A patch rich in glutamate and aspartate is an awkward thing to bind. Carboxylates are comfortable in water, so an antibody that covers them has to repay the lost solvation while also fitting the nonpolar side chains between them. That is the problem at this largely helical site on poly(3-hydroxyalkanoate) depolymerase from Bacillales.

The target sequence is: MNRQEITAVIIKNLYEIVPELEGRELRPEDRLSDLGLNSIDRADLISMVMEDLSLLQNQRSQFVGMSSIGELADGFLGKL

The starting antibody Fv is: VH: QVQLVQSGAEVKKPGASVKVSCKASGYTFNKFSINWMRQAPGQGLEWMGWIITSNGFPKYADKFQGRVTFTLDTSISTAYMELSRLRSDDTAVYYCARPLEGSAAYAYWGQGTLVTVSS VL: DVVMTQSPLSLPVTLGQPASISCRSSQSLVSENLENRLHWYLQKPGQSPQLLIYKASNRASGVPDRFSGSGSGTDFTLKISRVEAEDVGVYYCMQYLGRNRTFGQGTKLEIK

All structures here are computed, and so is every verdict on whether a change strengthens, weakens or preserves binding. Numbering runs sequentially along each chain, with no antibody scheme applied. Each variant is compared with its parent, the best design up to that point.

Introducing heavy-chain S33R and I52E is predicted to lower binding. In the parent, heavy-chain Ser33 in CDR-H1 hydrogen-bonds to target Glu22, while Ile52 in CDR-H2 rests against target Ile11, Lys12 and Tyr15. The variant has no reliable pose, so any explanation is inference. Both new charges look complementary on paper, but arginine may be too long for serine's space, and glutamate puts a carboxylate against a largely nonpolar surface.

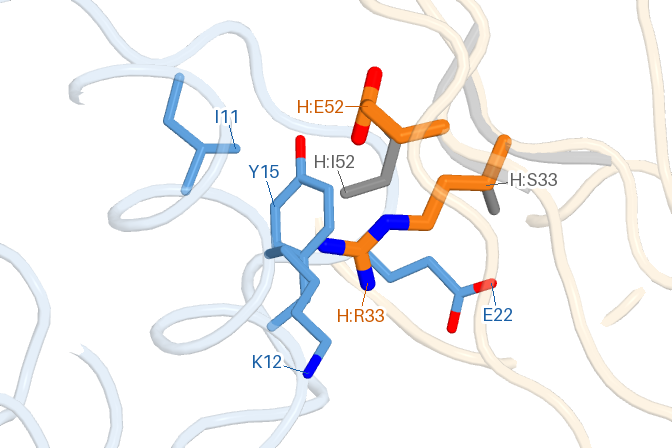
Heavy-chain S33R and I52E are overlaid on the parent's pose near target Ile11, Lys12, Tyr15 and Glu22, with old side chains gray, new ones orange and target residues blue. Each close-up shows one of several predicted models, with close polar atoms joined by dashes; only those that persist from model to model count as bonds in the text.

According to the prediction, heavy-chain G102K with light-chain R37E makes the antibody worse at holding the target. Heavy-chain Gly102 in CDR-H3 only grazes target Glu20 and Glu22, whereas light-chain Arg37 in CDR-L1 lies against target Pro19 and forms a salt bridge with Glu20. The new contacts are uncertain, but reversing that charge plausibly turns attraction into repulsion.

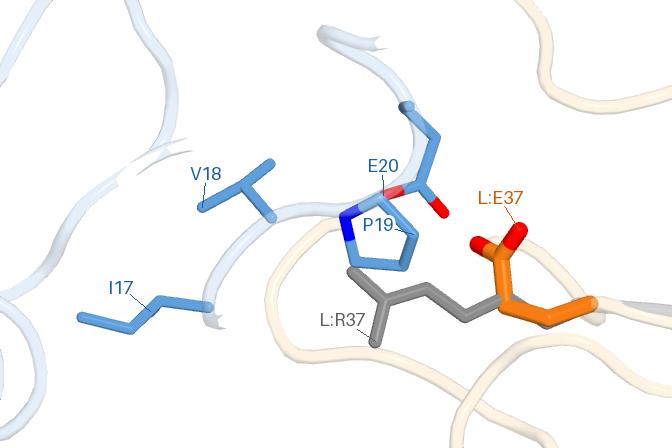
Light-chain R37E is overlaid on the parent's pose beside target Ile17, Val18, Pro19 and Glu20.

The variant with heavy-chain S33A and light-chain Y96T shows reduced binding in the model. Alanine lacks the hydroxyl that bonds to target Glu22, and threonine probably cannot replace the CDR-L3 ring that covers target Pro19 and Glu20. No dependable pose emerges, and this pair alone cannot tell us which loss matters.

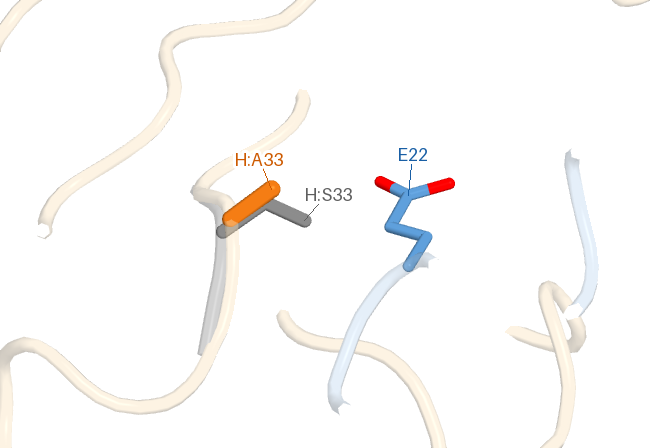
Heavy-chain S33A is overlaid on the parent's pose next to target Glu22.

With heavy-chain F32Y and I52F, predicted affinity is lower than the parent's. Heavy-chain Phe32 in CDR-H1 sits against target Gly23, and Ile52 meets the target helix around Lys12. Both changes add bulk where contact already exists, so crowding is a reasonable guess, though the variant's placement is too uncertain to confirm it.

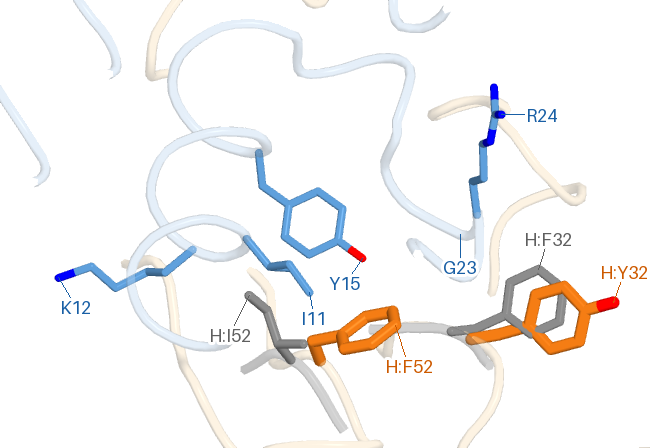
Heavy-chain F32Y and I52F appear with target Ile11, Lys12, Tyr15, Gly23 and Arg24.

Heavy-chain I52S plus light-chain R37H is computed to be a probable step down in binding. Serine offers little of isoleucine's nonpolar surface to target Ile11 and Tyr15. Histidine is shorter than arginine and mostly neutral, making it an unlikely substitute in the salt bridge to target Glu20. The model settles on no clear arrangement, and either change could be responsible.

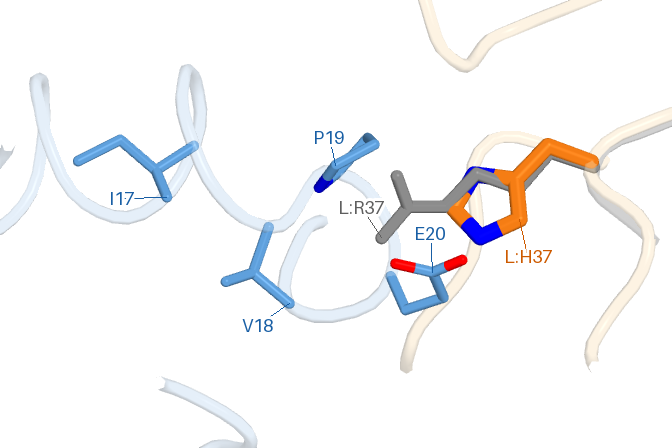
Light-chain R37H is overlaid on the parent's pose near target Ile17 through Glu20.

Introducing heavy-chain N55D and light-chain E32P is expected to weaken binding. Heavy-chain Asn55 in CDR-H2 touches target Ala8. Light-chain Glu32 in CDR-L1 hydrogen-bonds to target Asn38 but sits near the like charge of Asp41. Without a trustworthy pose, I can only suggest that proline distorts the loop, or that the new aspartate is costly to desolvate beside an alanine.

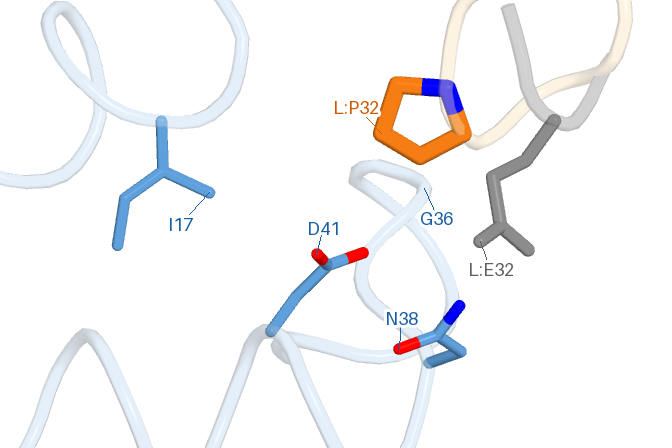
Light-chain E32P appears with target Ile17, Gly36, Asn38 and Asp41.

The prediction has heavy-chain W50F and E101N loosening the antibody's hold. Heavy-chain Trp50 in CDR-H2 leans on target Tyr15 and Glu16, while Glu101 in CDR-H3 hardly reaches target Gly23. The smaller ring may give up useful packing, but the variant cannot be placed with confidence. The starting design remains the parent.

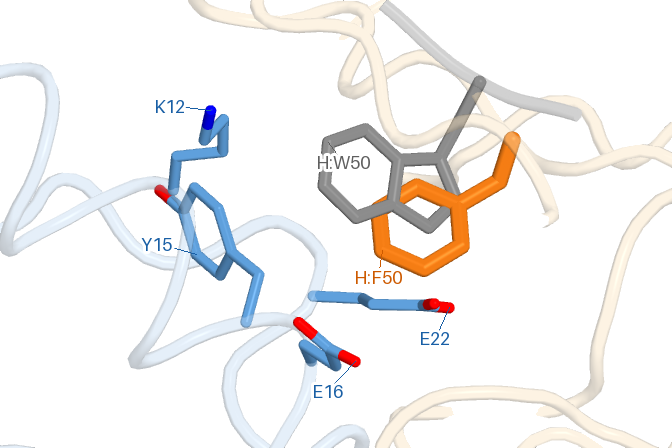
Heavy-chain W50F appears with target Lys12, Tyr15, Glu16 and Glu22.

The heavy-chain W50Y and F57V variant shows greatly improved predicted binding. Where the tryptophan meets target Tyr15 and Glu16, the tyrosine lies against Glu22. Also in CDR-H2, heavy-chain Phe57 spans target Ala8, Val9 and Lys12, while valine keeps only Lys12. Light-chain Arg37 loses its packing against target Glu20 too, so the contacts do not readily explain the gain. Perhaps smaller side chains let the loop seat more comfortably. Neither change can take the credit alone, and both carry forward into the new parent.

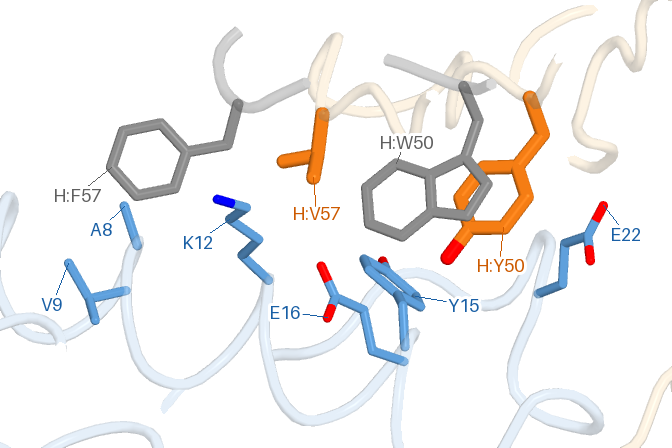
Heavy-chain W50Y and F57V appear with target Ala8, Val9, Lys12, Tyr15, Glu16 and Glu22.

With heavy-chain S103T, computed affinity is far higher than the parent's. This CDR-H3 serine has no consistent target contact, but the threonine makes a backbone-to-backbone hydrogen bond with target Gly23. Elsewhere, heavy-chain Ala104 now meets target Pro19, and light-chain Asn33 and Arg37 bond to the backbone of target Gly36 and Ile17, respectively. Threonine's beta branch restricts the conformations available to it, so it may shape the loop in a way that helps both chains settle. This variant becomes the parent.

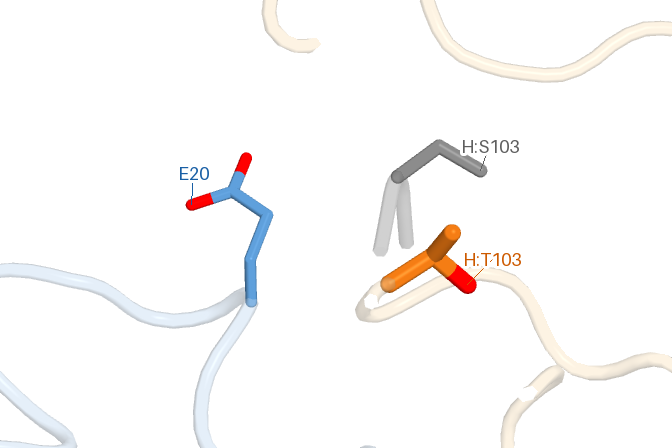
Heavy-chain S103T appears with target Glu20.

Heavy-chain Y50W plus light-chain E35Q comes out of the calculation as probably a much worse binder. In this parent, heavy-chain Tyr50 touches target Tyr15 and Glu22, and tryptophan keeps only Tyr15. The glutamine in CDR-L1 removes a like charge near target Glu20. Light-chain Tyr96 gains packing against that glutamate and Arg99 gains a salt bridge to target Glu16, but light-chain Arg37 loses its bond to the target backbone. Apparently, better charge pairing does not guarantee a better fit.

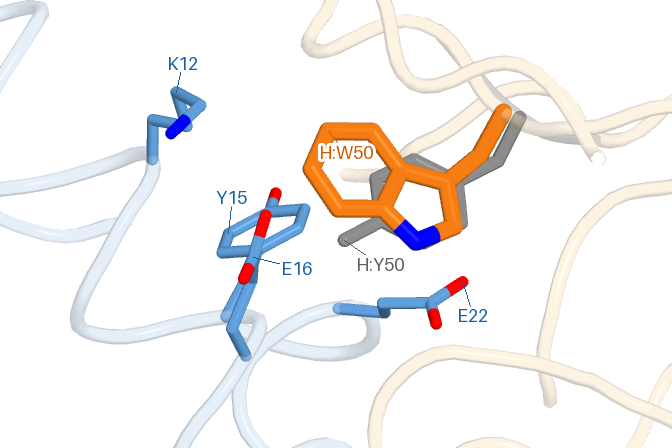
Heavy-chain Y50W appears with target Lys12, Tyr15, Glu16 and Glu22.

Introducing heavy-chain Y50W and N55L is predicted to lower binding sharply. Leucine reaches target Ile11 as well as Ala8, but tryptophan again gives up Glu22, and heavy-chain Ile52 and Lys59 lose packing against target Lys12 and Glu16, respectively. Since both Y50W variants fare badly, tyrosine looks preferable here, although neither isolates that change.

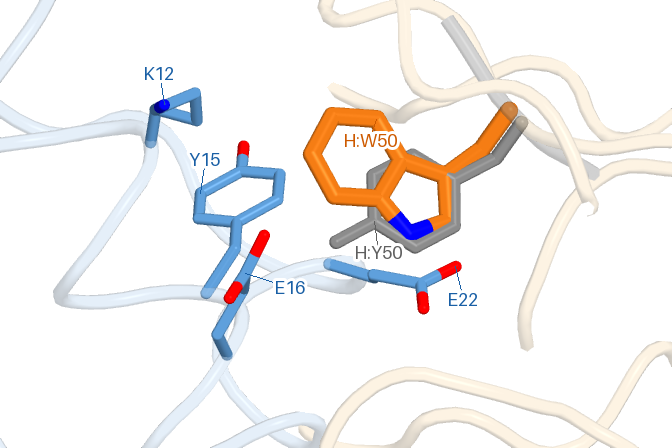
Target Lys12, Tyr15, Glu16 and Glu22 are drawn around heavy-chain Y50W.

According to the prediction, heavy-chain I52T leaves the antibody far worse at holding the target. Threonine retains target Tyr15 but loses Ile11 and Lys12. The effect spreads into CDR-H1, where heavy-chain Lys31 leaves target Glu25, Phe32 leaves Gly23, and Ser33 loses its backbone bond with Glu22. As this is a lone change, it suggests that isoleucine's nonpolar bulk also helps position the neighboring loop.

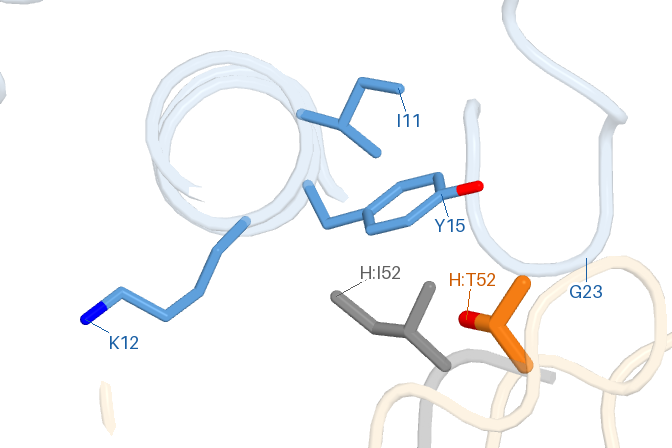
Heavy-chain I52T appears with target Ile11, Lys12, Tyr15 and Gly23.

The variant with heavy-chain P99A and light-chain R37W shows greatly reduced binding in the model. Heavy-chain Pro99 in CDR-H3 rests on target Glu22, while light-chain Arg37 bonds to the backbone of target Ile17 and lies against Pro19. There is no reliable pose to inspect, but alanine may loosen the loop, and a rigid indole is unlikely to reproduce arginine's hydrogen bonding.

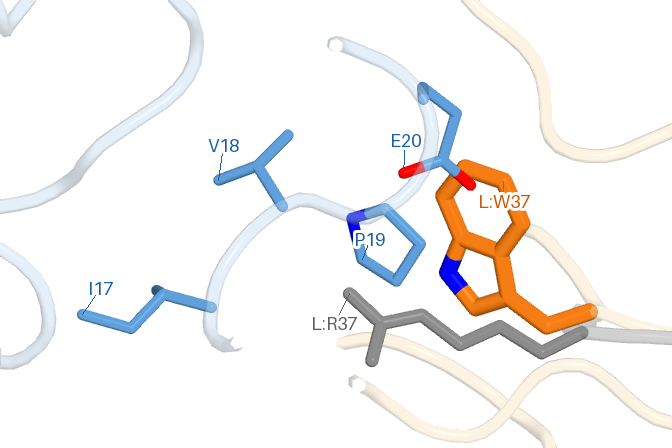
Light-chain R37W is overlaid on the parent's pose near target Ile17 through Glu20.

With heavy-chain P99T and light-chain R37Y, expected affinity is far below the parent's. The same contacts with target Glu22, Ile17 and Pro19 are at stake, and the geometry is again unresolved. Tyrosine can donate a hydrogen bond but offers this acidic surface no positive charge. Because proline is replaced too, the blame cannot be divided.

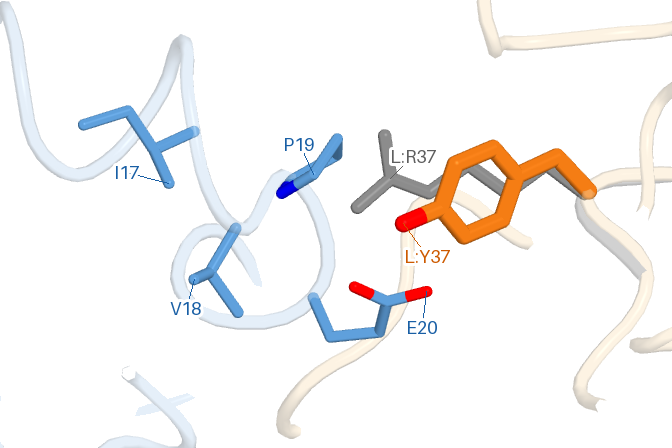
Light-chain R37Y is overlaid on the parent's pose beside target Ile17, Val18, Pro19 and Glu20.

Light-chain Y96R is computed to be, in all likelihood, a much weaker binder. The tyrosine covers target Pro19 and hydrogen-bonds to Glu20. Arginine instead forms salt bridges with target Glu20 and Asp41 and bonds to the Ile17 backbone. Those contacts sound attractive, but they belong to a different pose. My reading is that the ring against proline supports an arrangement worth more than the new ion pairs.

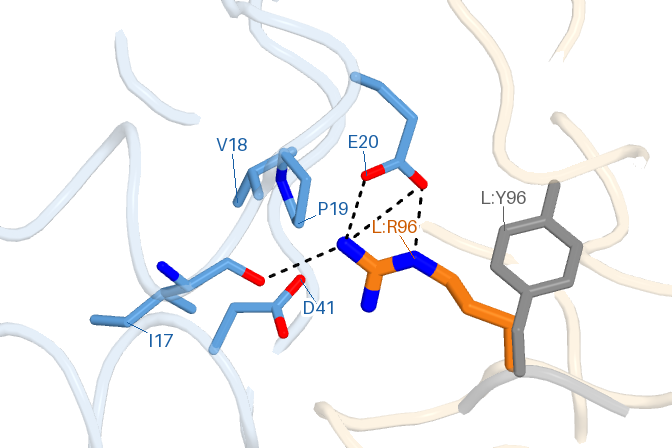
Light-chain Y96R is shown with the parent overlaid on the variant's pose, near target Ile17 through Glu20 and Asp41.

Introducing heavy-chain I52L and light-chain E32G is expected to cut binding substantially. Leucine keeps only target Tyr15, while heavy-chain Tyr50 and Asn55 lose contact with target Tyr15 and Ala8, respectively. Glycine removes the like charge near target Asp41 but merely brushes Asn38. Leucine and isoleucine are the same size, so branching may matter, though a more flexible CDR-L1 could also contribute.

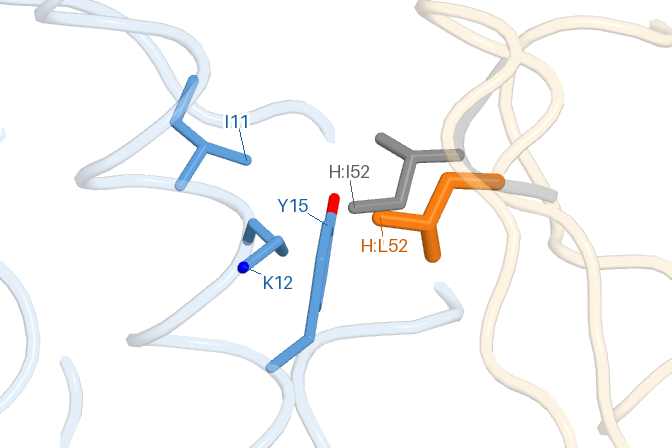
Heavy-chain I52L appears with target Ile11, Lys12 and Tyr15.

The prediction gives heavy-chain S33D with N35G a far poorer hold on the target. In the parent, both CDR-H1 side chains hydrogen-bond to target Glu22. The variant has no convincing pose, but the chemistry suggests why it suffers: one donor becomes a repelling carboxylate and the other disappears.

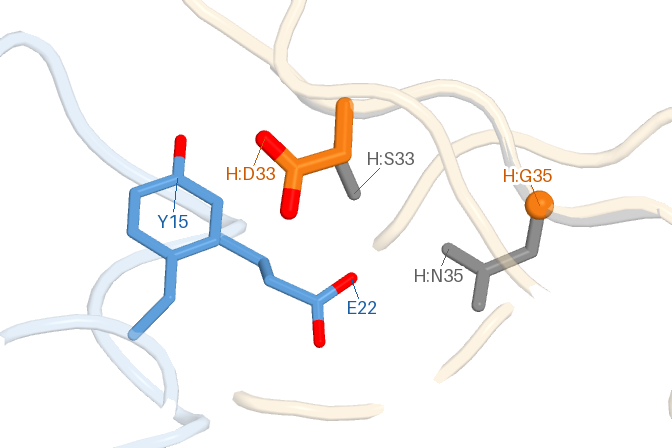
Heavy-chain S33D and N35G are overlaid on the parent's pose near target Tyr15 and Glu22.

The variant with heavy-chain S33A and light-chain E32T shows improved predicted binding. Alanine gives up the side-chain hydrogen bond to target Glu22 but keeps the backbone bond and packing, and heavy-chain Ala104 gains contact with that glutamate as Tyr50 loses it. Light-chain Thr32 replaces the like charge near target Asp41 with a hydrogen bond and close packing, and its backbone bonds to target Asn38. That seems the likelier source of the gain, although the changes are not tested separately. Both are kept.

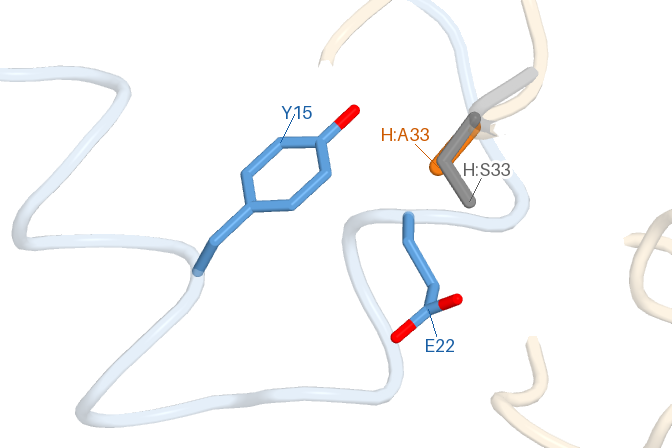
Heavy-chain S33A appears with target Tyr15 and Glu22.

The best design overall therefore carries heavy-chain S33A, W50Y, F57V and S103T with light-chain E32T. It has a confidently modelled interface and is predicted to bind far better than the start.

Its sequence is: VH: QVQLVQSGAEVKKPGASVKVSCKASGYTFNKFAINWMRQAPGQGLEWMGYIITSNGVPKYADKFQGRVTFTLDTSISTAYMELSRLRSDDTAVYYCARPLEGTAAYAYWGQGTLVTVSS VL: DVVMTQSPLSLPVTLGQPASISCRSSQSLVSTNLENRLHWYLQKPGQSPQLLIYKASNRASGVPDRFSGSGSGTDFTLKISRVEAEDVGVYYCMQYLGRNRTFGQGTKLEIK

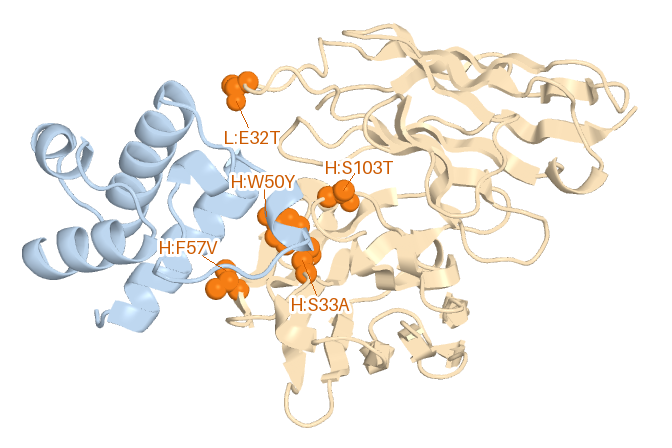
The whole final complex is shown with the target pale blue, the antibody pale orange and the side chains that differ from the start as orange spheres.

For this target, the predictions favor a close nonpolar fit along the helix bearing Ile11, Lys12 and Tyr15. That means isoleucine at heavy-chain 52, with tyrosine at 50 and valine at 57 preferred as a pair over the bulkier originals. They also favor threonine at heavy-chain 103, probably for loop shape. Target Glu22 is held by packing from heavy-chain Pro99 and Ala104, a small neutral residue at heavy-chain 33, a hydrogen bond from heavy-chain Asn35 and a salt bridge from light-chain Arg101.

On the light chain, the predictions favor Arg37 and Tyr96 around target Pro19 and Glu20, and a small neutral hydrogen-bonding residue at position 32 facing target Asp41. They argue against introducing carboxylates opposite the target's own, reshaping heavy-chain Ile52, or adding arginine simply because the surface is acidic.